The target is a NUDIX hydrolase from Nocardioidaceae.

Target sequence: MVSSEGVSASTEWLVHGERSIYRSRWVDVRLADVEAPDGERFEHHVLRMQRVAVAVVVNEQRDQVLMLKRHRFIDGSWGWEVPVGIVEPGEESLRTAAREVLEETGWSPGQMTRLVEFQPAIGIADTPHEVFLAVGAEHVGEPTDITEAQDVAWVPVGDLLAMVNDGRVRDGATLVAVLHLLASRAGA

Starting minibinder: MLTKEEKLSRLRYKIDNVLQIIEYVLSLPDGEEDGLSKKDKREIVEVLLKDIKRYEKEYEEVEK

Computed backbone of the complex, before any changes:
């Protein structure tokens, strides 16, 4: 029996088309005309958003990571995040990462290299997130993006796992970035 | 031809999918000039709630 020709593996979905049910500059909520692996055809909701760049900036010694901290007034906790930005049409993700570091922290990062890509909610949304690493940065001024009260700090890499374990790092993109950094150091 | 239980299972799946999108959208920070605005979130939720109400009605009809 030929199961691969014209019909995918037993778990593959087929998409016959999509239509938008809400669209703005930043988001497109769609209904996809799908054929599930059981052969049933129906409309499936899908969220389509922009590509995102995530920046992990370490100092030259690689023992500190540039982070943003936010007080969460409702439960009195602190949340620590790395710089993150939406990739604009026509902009390379690497350039977005560097720009967001400068805008959010006032530091100009060194040369960036790509580490990993992920989807934060792959079952419902297409919004690829790319993580970049820079070694070294120069302080060039104050952040130009002064939205909600965020402090800029260099966080010891040795503290990161404890911060993950006790919930001071909860942001999904930051978790991926920090844990990838920690895992890469262990394998080195 | 789907059985009754298969129809109910498919409707639960569709409702769960829409609820997950609502939760994800509401969990994102509000954008000002770039990113998902409060207006976007409100309009998305309104559109999606209409779909949920339709699926819930279909569920009740199949369940009977």
């Amino acid at each position: 029996m030929v199961s691969s020709e014209g019909v995918s593996a037993s778990t593959e979905w087929l998409v016959h088309g999509e239509r938008s049910i809400y669209r703005s500059r930043w988001v497109d909520v769609r209904l996809a005309d799908v054929e599930a692996p059981d052969g049933e055809r129906f409309e499936h909701h899908v969220l389509r958003m922009q590509r995102v760049a995530v920046a992990v900036v370490v100092n030259e010694q690689r023992d500190q990571v540039l982070m943003l901290k936010r007080h969460r007034f409702i439960d009195g906790s602190w949340g620590w995040e790395v710089p993150v930005g939406i990739v604009e049409p026509g902009e390379e993700s690497l350039r977005t990462a560097a720009r967001e570091v400068l805008e959010e922290t006032g530091w100009s990062p060194g040369q960036m290299t790509r580490l990993v890509e992920f989807q934060p909610a792959i079952g419902i949304a297409d919004t690829p997130h790319e993580v970049f690493l820079a070694v070294g940065a120069e302080h060039v001024g104050e952040p130009t993006d002064i939205t909600e009260a965020q402090d800029v700090a260099w966080v010891p890499v040795g503290d990161l796992l404890a911060m993950v374990n006790d919930g001071r790092v909860r942001d999904g993109a930051t978790l991926v970035a920090v844990l990838h950094l920690l895992a890469s150091r262990a394998g080195a | 031809m789907l059985t009754k239980e298969e129809k109910l299972s498919r409707l639960r799946y569709k409702i769960d999918n829409v609820l997950q999108i609502i939760e994800y959208v509401l969990s994102l920070p509000d954008g000002e000039e770039d990113g998902l605005s409060k207006k976007d979130k409100r309009e998305i939720v309104e559109v999606l709630l209409k779909d949920i109400k339709r699926y819930e009605k279909e569920y009740e009809e199949v369940e009977k």

Every structure and binding effect here comes from computation rather than measurement.

## Round 1

Do the binder swaps Asn17Trp and Asp51Thr weaken or strengthen binding? They weaken it greatly in the prediction, leaving no reliable placement on the target. In the parent sequence, Asn17 in helix 1 hydrogen-bonds to target His44 and the backbone of His45, while Asp51 in helix 2 bonds to that same His45. A bulky tryptophan and a short, uncharged threonine probably cannot maintain this network.

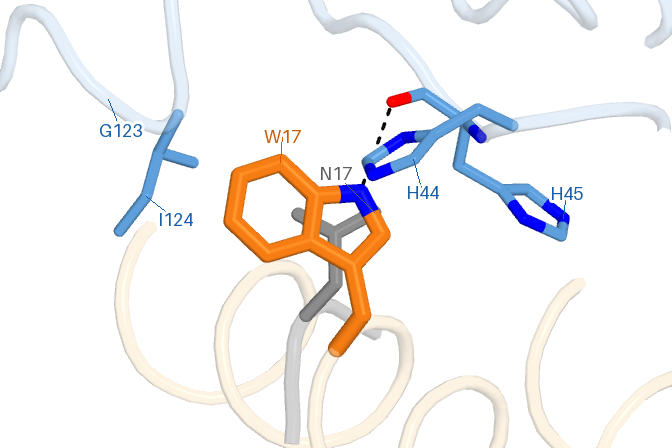
Asn17Trp beside target His44 and His45, with the old side chain gray, the new one orange and target residues blue. Dashes in these pictures mark polar contacts in a single prediction; the text goes by what most predictions agree on, which may be fewer bonds.

## Round 2

Are Leu2Gln, Gln20Ser, Ile21Leu and Tyr24Leu worth making? Probably not: predicted binding falls steeply, and the complex becomes uncertain. Binder Leu2 rests on target Glu40, while Gln20, Ile21 and Tyr24 of helix 1 all meet target Ile124. Shrinking or reshaping those three may loosen a hydrophobic cluster, though no single swap can be blamed.

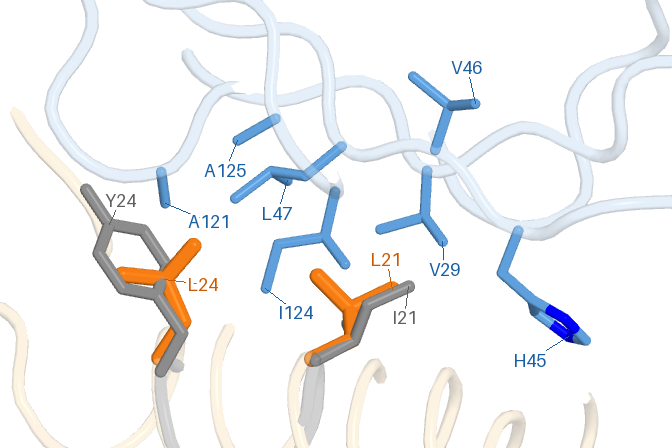
Tyr24Leu and Ile21Leu near target Val46, Leu47 and Ile124.

## Round 3

Suppose Tyr13Phe and Leu36Ile are introduced: what happens to binding? It likely improves, and both enter the parent sequence. In helix 1, Phe13 gives up tyrosine's hydrogen bond to target His44, but stays against target Phe42 and His44 and also reaches Trp13. The hydroxyl thus seems dispensable. In the binder's connecting loop, Ile36 keeps the contact with target Val27, which binder Asp40 now touches too. Either swap could supply the gain.

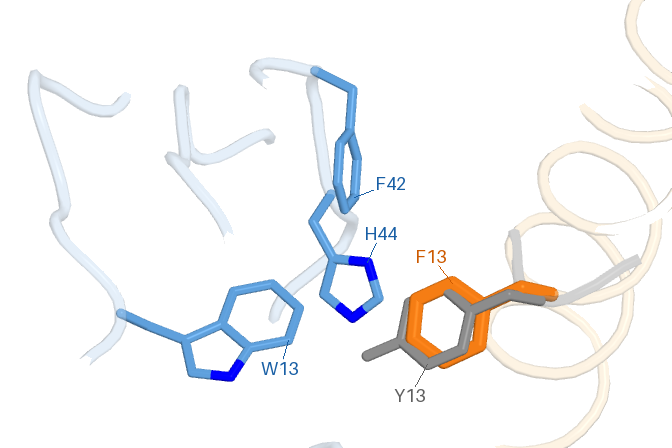
Tyr13Phe with target Trp13, Phe42 and His44.

## Round 4

What do Phe13His, Lys14Arg, Ile21Val and Tyr24Thr do to affinity? They lower it sharply in the model, and no dependable complex emerges. Binder Phe13 and Lys14 lie against target Phe42, while binder Ile21 and Tyr24 cover the patch around target Ile124. Smaller or more polar side chains plausibly cover these nonpolar surfaces less well.

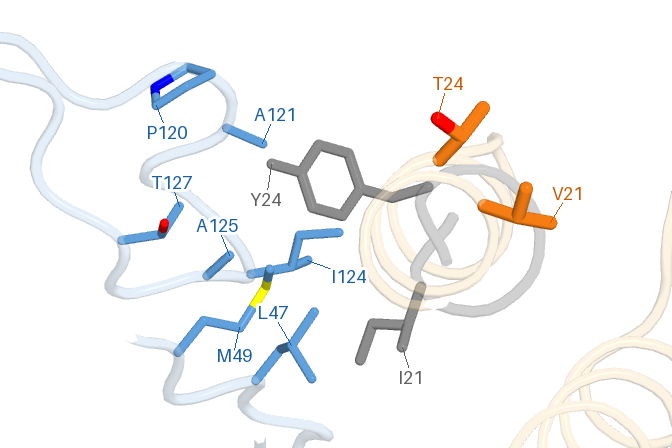
Tyr24Thr and Ile21Val near target Leu47, Ala121 and Ile124.

## Round 5

Is Ile21Tyr favorable or unfavorable for binding? It is predicted to be strongly unfavorable, and the binder's position becomes uncertain. Binder Ile21 nestles among target His45, Val46 and Ile124. This lone swap suggests a snug site with little room for a large ring tipped by a hydroxyl.

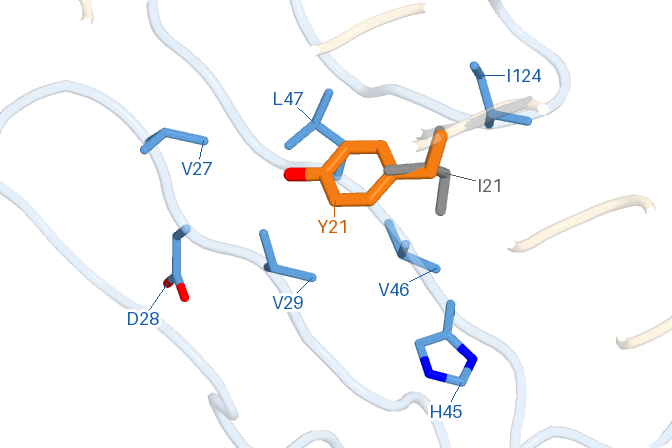
Ile21Tyr laid onto the parent's pose, near target His45, Val46 and Ile124.

## Round 6

Do Arg10Pro, Asn17Tyr, Tyr24Trp and Asp40Tyr weaken or strengthen binding? Computed binding is far weaker, with no trustworthy arrangement of the chains. Binder Arg10 lies on target Phe42, and proline there could disrupt helix 1. The new rings may also break binder Asn17's hydrogen bonds, remove Asp40's bonds to target Tyr22 and Ser24, and crowd target Leu47.

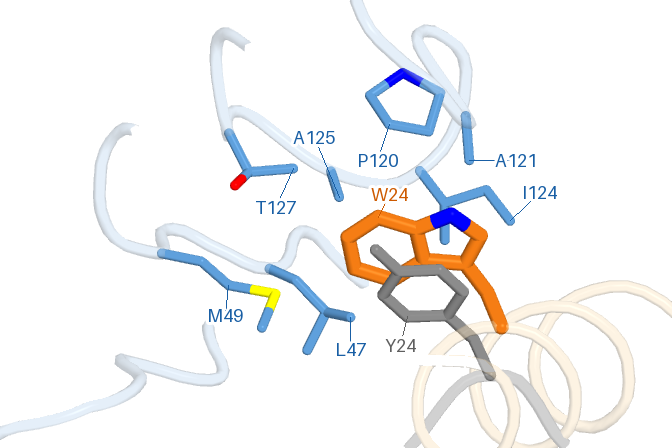
Tyr24Trp near target Leu47, Ala121 and Ile124.

## Round 7

Is it worth trying Leu2Tyr with Gln20His? Not for binding: little change is expected, so the parent sequence stays. Near the binder's N-terminus, Tyr2 still touches target Glu40 and adds a hydrogen bond to its backbone, while binder Arg10 gains a salt bridge to that glutamate. His20 meets target Ile124 just as glutamine does. Extra contacts need not raise predicted affinity.

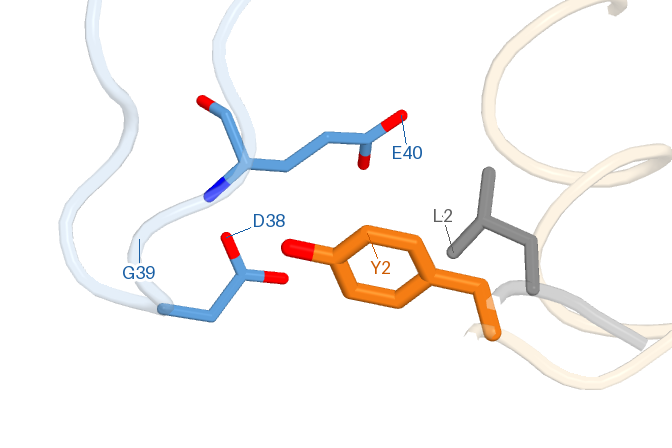
Leu2Tyr beside target Asp38, Gly39 and Glu40.

## Round 8

Suppose the binder takes Leu2Phe, Ile21Glu, Leu28Met and Glu43Tyr: what follows? Binding is predicted to weaken greatly, and the binder sits differently. Its positions 2, 28 and 43 lose their respective target partners Glu40, Met49 and Tyr22, and Glu21 only grazes target Phe73. The cost of burying a charge in isoleucine's place is a plausible cause, though it is not isolated here.

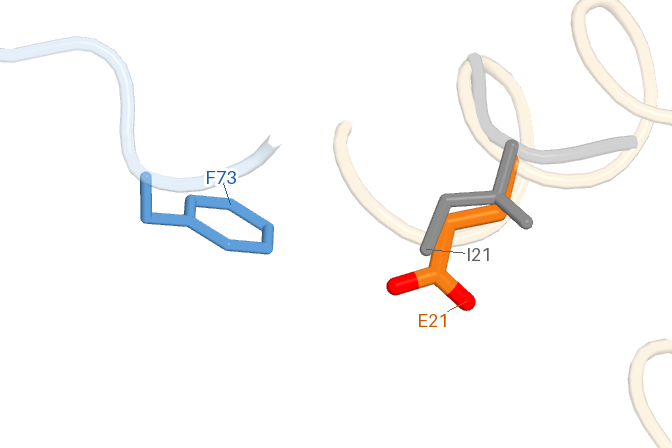
Ile21Glu near target Phe73, with the old binder laid onto the new pose.

## Round 9

What does Leu28Lys do to affinity? It lowers the predicted affinity. Leu28, in the binder's loop, leans on target Met49, whereas lysine finds no lasting partner. Binder Ile36 picks up Met49, and Asp40 loses target Val27. A charged side chain seems a poor match for methionine's nonpolar surface.

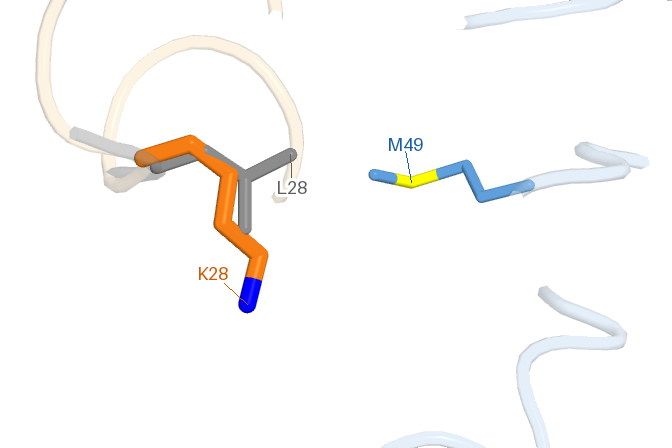
Leu28Lys beside target Met49.

## Round 10

Are Glu33Gly and Val47Gln favorable or unfavorable? The pair is computed to be unfavorable. Val47 in helix 2 sits against target Ile21, which the polar glutamine only brushes. Binder position 33 skims target Trp26 either way. Lost hydrophobic packing may explain the drop, although glycine could also loosen the loop.

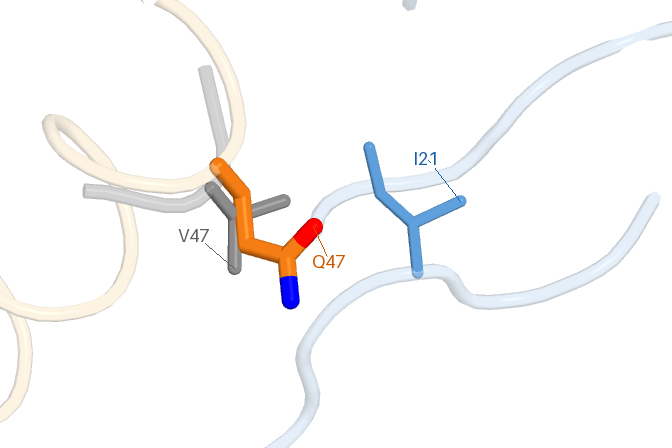
Val47Gln beside target Ile21.

## Round 11

Do Leu28Pro and Leu48Ser weaken or strengthen binding? They weaken modelled binding severely, and the binder cannot be placed reliably. Proline replaces the leucine touching target Met49 and constrains the loop. Binder Leu48 has only glancing contact with target Ile21, Val29 and His45, so any harm from serine might arise in the binder's own fold.

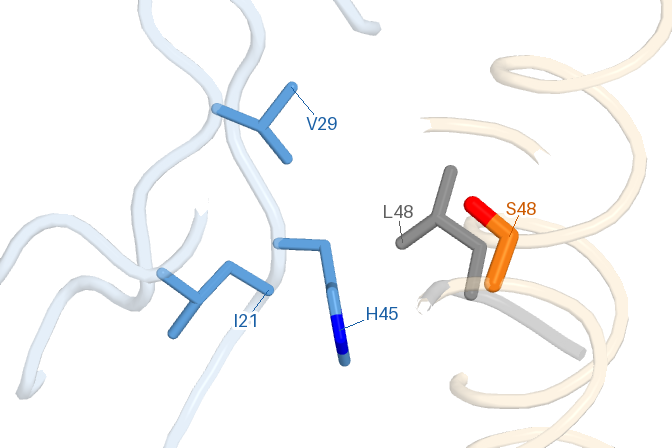
Leu48Ser laid onto the parent's pose, near target Ile21, Val29 and His45.

## Round 12

Are Ile21Val and Val25Ile worthwhile? Probably not: a large fall in binding is predicted. Binder Val21 keeps target Ile124 and meets Leu47, but loses His45 and Val46. Binder position 25 touches target Leu47 before and after. Although the two effects cannot be separated, this and round 5 suggest that binder position 21 needs isoleucine's particular size and shape.

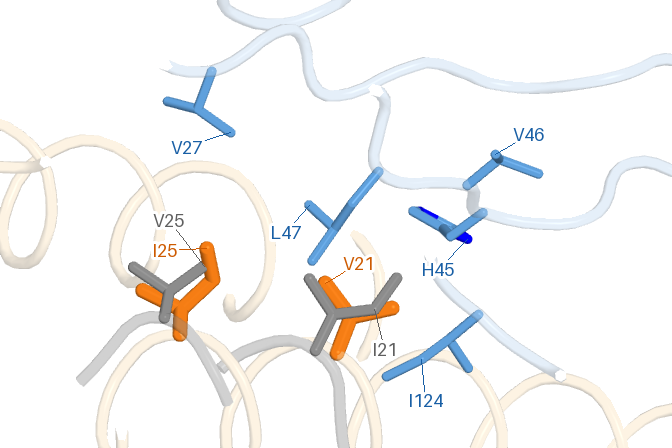
Ile21Val and Val25Ile with target His45, Val46, Leu47 and Ile124.

## Round 13

Suppose Lys14Tyr, Asn17His, Tyr24Val and Asp34Phe go in together: how does binding respond? It is expected to become much weaker, with no credible complex to inspect. Binder Lys14 rests on target Phe42, and Asp34 makes only faint contact. The likelier losses are Asn17's hydrogen bonds and Tyr24's reach across target Leu47, Ala121 and Ile124, which valine could hardly match.

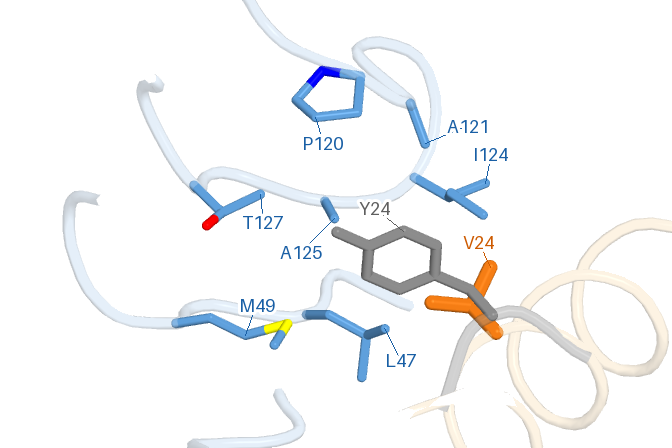
Tyr24Val near target Leu47, Ala121 and Ile124.

## Round 14

What does Asp34Lys do to affinity? It raises the computed affinity and joins the parent sequence. In the binder's loop, aspartate merely brushes target Trp26 and Ile86. Lysine lies against target Trp26 and forms a salt bridge with Glu88. Its length and positive charge appear to suit this acidic neighborhood, despite target Arg99 nearby.

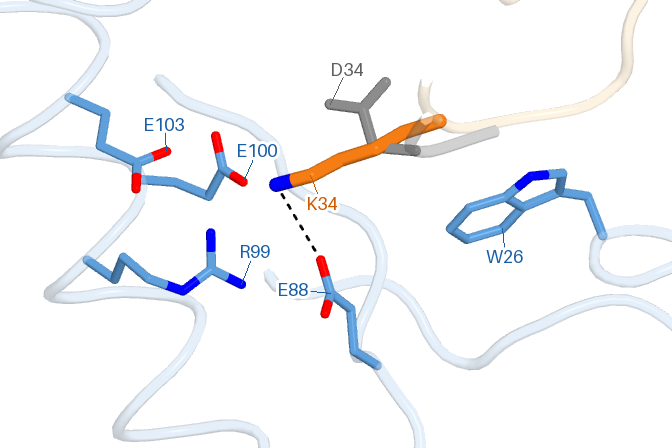
Asp34Lys among target Trp26, Glu88, Arg99, Glu100 and Glu103.

## Round 15

Are Lys34Glu, Asp40Met, Ile44Val and Tyr55Leu favorable or unfavorable? They are highly unfavorable in the prediction, which yields no dependable placement. Glu34 would likely repel target Glu88, and Met40 cannot reproduce aspartate's hydrogen bonds. The other swaps shrink helix 2 side chains: Ile44, which covers target Tyr22, Val27 and Val29, and Tyr55, which meets target His45. Any could contribute.

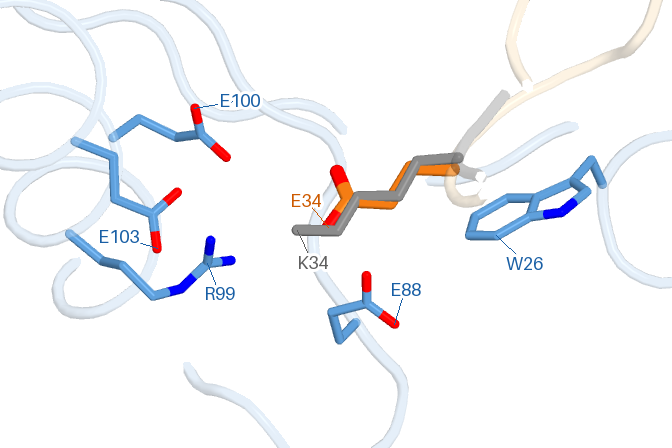
Lys34Glu near target Trp26, Glu88, Glu100 and Glu103.

## Round 16

Do Val18Leu and Asp51Leu weaken or strengthen binding? Predicted binding weakens drastically, leaving the complex unresolved. Binder Val18 and Asp51 meet target His45 from different helices, the aspartate with a hydrogen bond. Leucine cannot supply that bond, and extra bulk at position 18 may crowd the histidine.

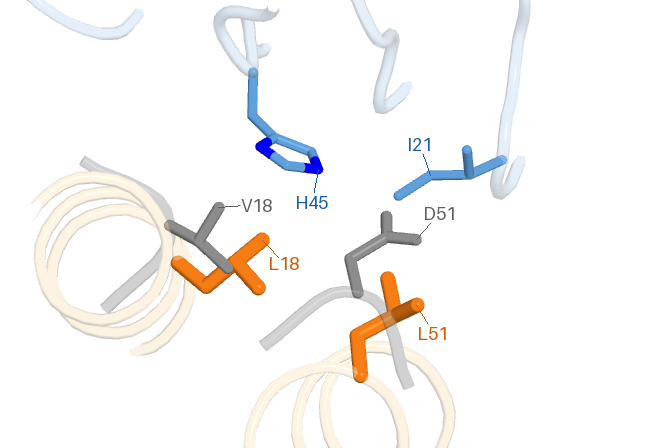
Asp51Leu and Val18Leu near target Ile21 and His45.

## Round 17

Is Gly35His worth making? Probably not: modelled binding drops steeply. Glycine and histidine both make only light contact with target Trp26 and Ile86, but neighboring binder Lys34 loses its hold on target Trp26 and its salt bridge to Glu88. In this sequence, histidine may reshape the loop without gaining anything in return.

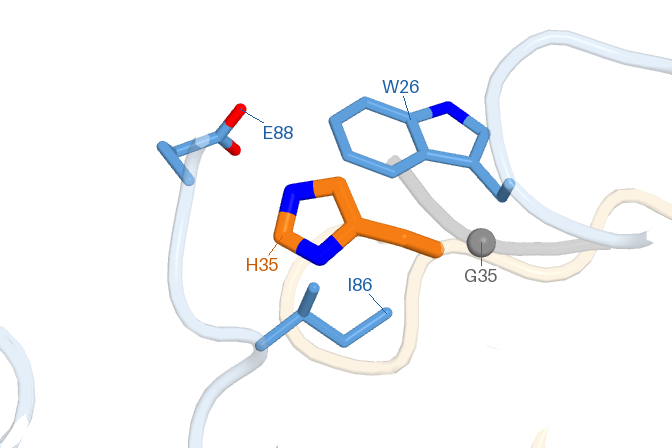
Gly35His beside target Trp26, Ile86 and Glu88.

## Round 18

Suppose Met1Gly, Leu19Glu, Gly35His and Asp40Glu are combined: what happens to binding? It is predicted to improve, and all four are kept. His35 now makes a backbone hydrogen bond to target Trp26, and binder Ile36 trades target Met49 for Trp26. Binder Lys34 leaves target Trp26 and Glu88, gaining salt bridges to Glu103 and Asp145. Binder Glu40 keeps the bond to target Ser24 but loses Tyr22 and Val27.

Binder positions 1 and 19 make no lasting target contact before or after. The accompanying swaps apparently let the histidine-bearing loop settle differently than in round 17, but the contacts do not reveal which is responsible.

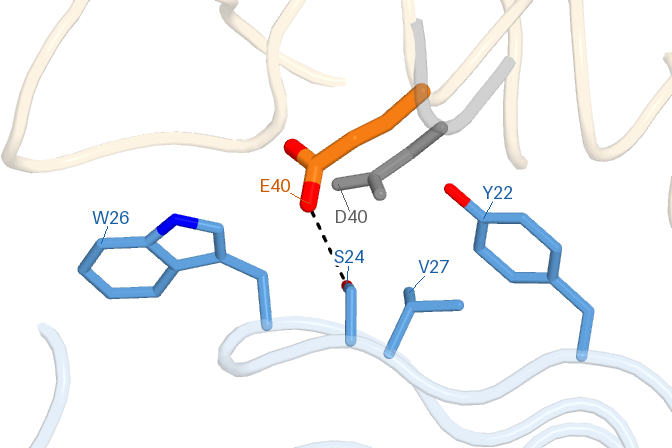
Asp40Glu with target Tyr22, Ser24, Trp26 and Val27.

## What the target wants

The best design comes from round 18, also carries Tyr13Phe, Leu36Ile and Asp34Lys, and is predicted to bind far better than the start.

Final sequence: GLTKEEKLSRLRFKIDNVEQIIEYVLSLPDGEEKHISKKEKREIVEVLLKDIKRYEKEYEEVEK

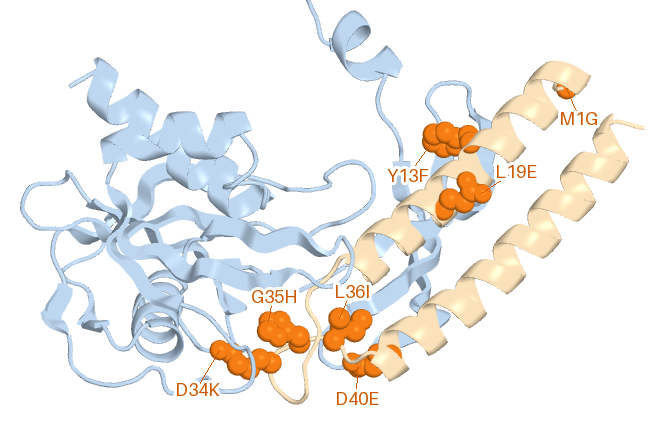
The final complex, with the target pale blue, the binder pale orange and side chains that differ from the start as orange spheres.

In the binder's helix 1, the predictions favor Ile21 and Tyr24 against the target's hydrophobic Val46, Leu47 and Ile124, and phenylalanine at position 13 against target Phe42. Around target His44 and His45, they favor compact hydrogen-bonding partners, binder Asn17 and Asp51, supported by Val18 and Tyr55. Nonpolar binder Leu28, Ile36, Ile44 and Val47 cover target Met49, Val27, Tyr22 and Ile21, respectively. Binder position 34 does best with lysine facing the target's acidic residues, and position 40 with a carboxylate bonded to target Ser24.

The predictions argue against resizing or charging binder Ile21, replacing Asn17, Tyr24 or Asp51, and making positions 28 or 47 polar, though much of this evidence comes from grouped swaps. They disfavor Gly35His alone yet accept it in combination, so loop swaps are best judged in their full sequence context.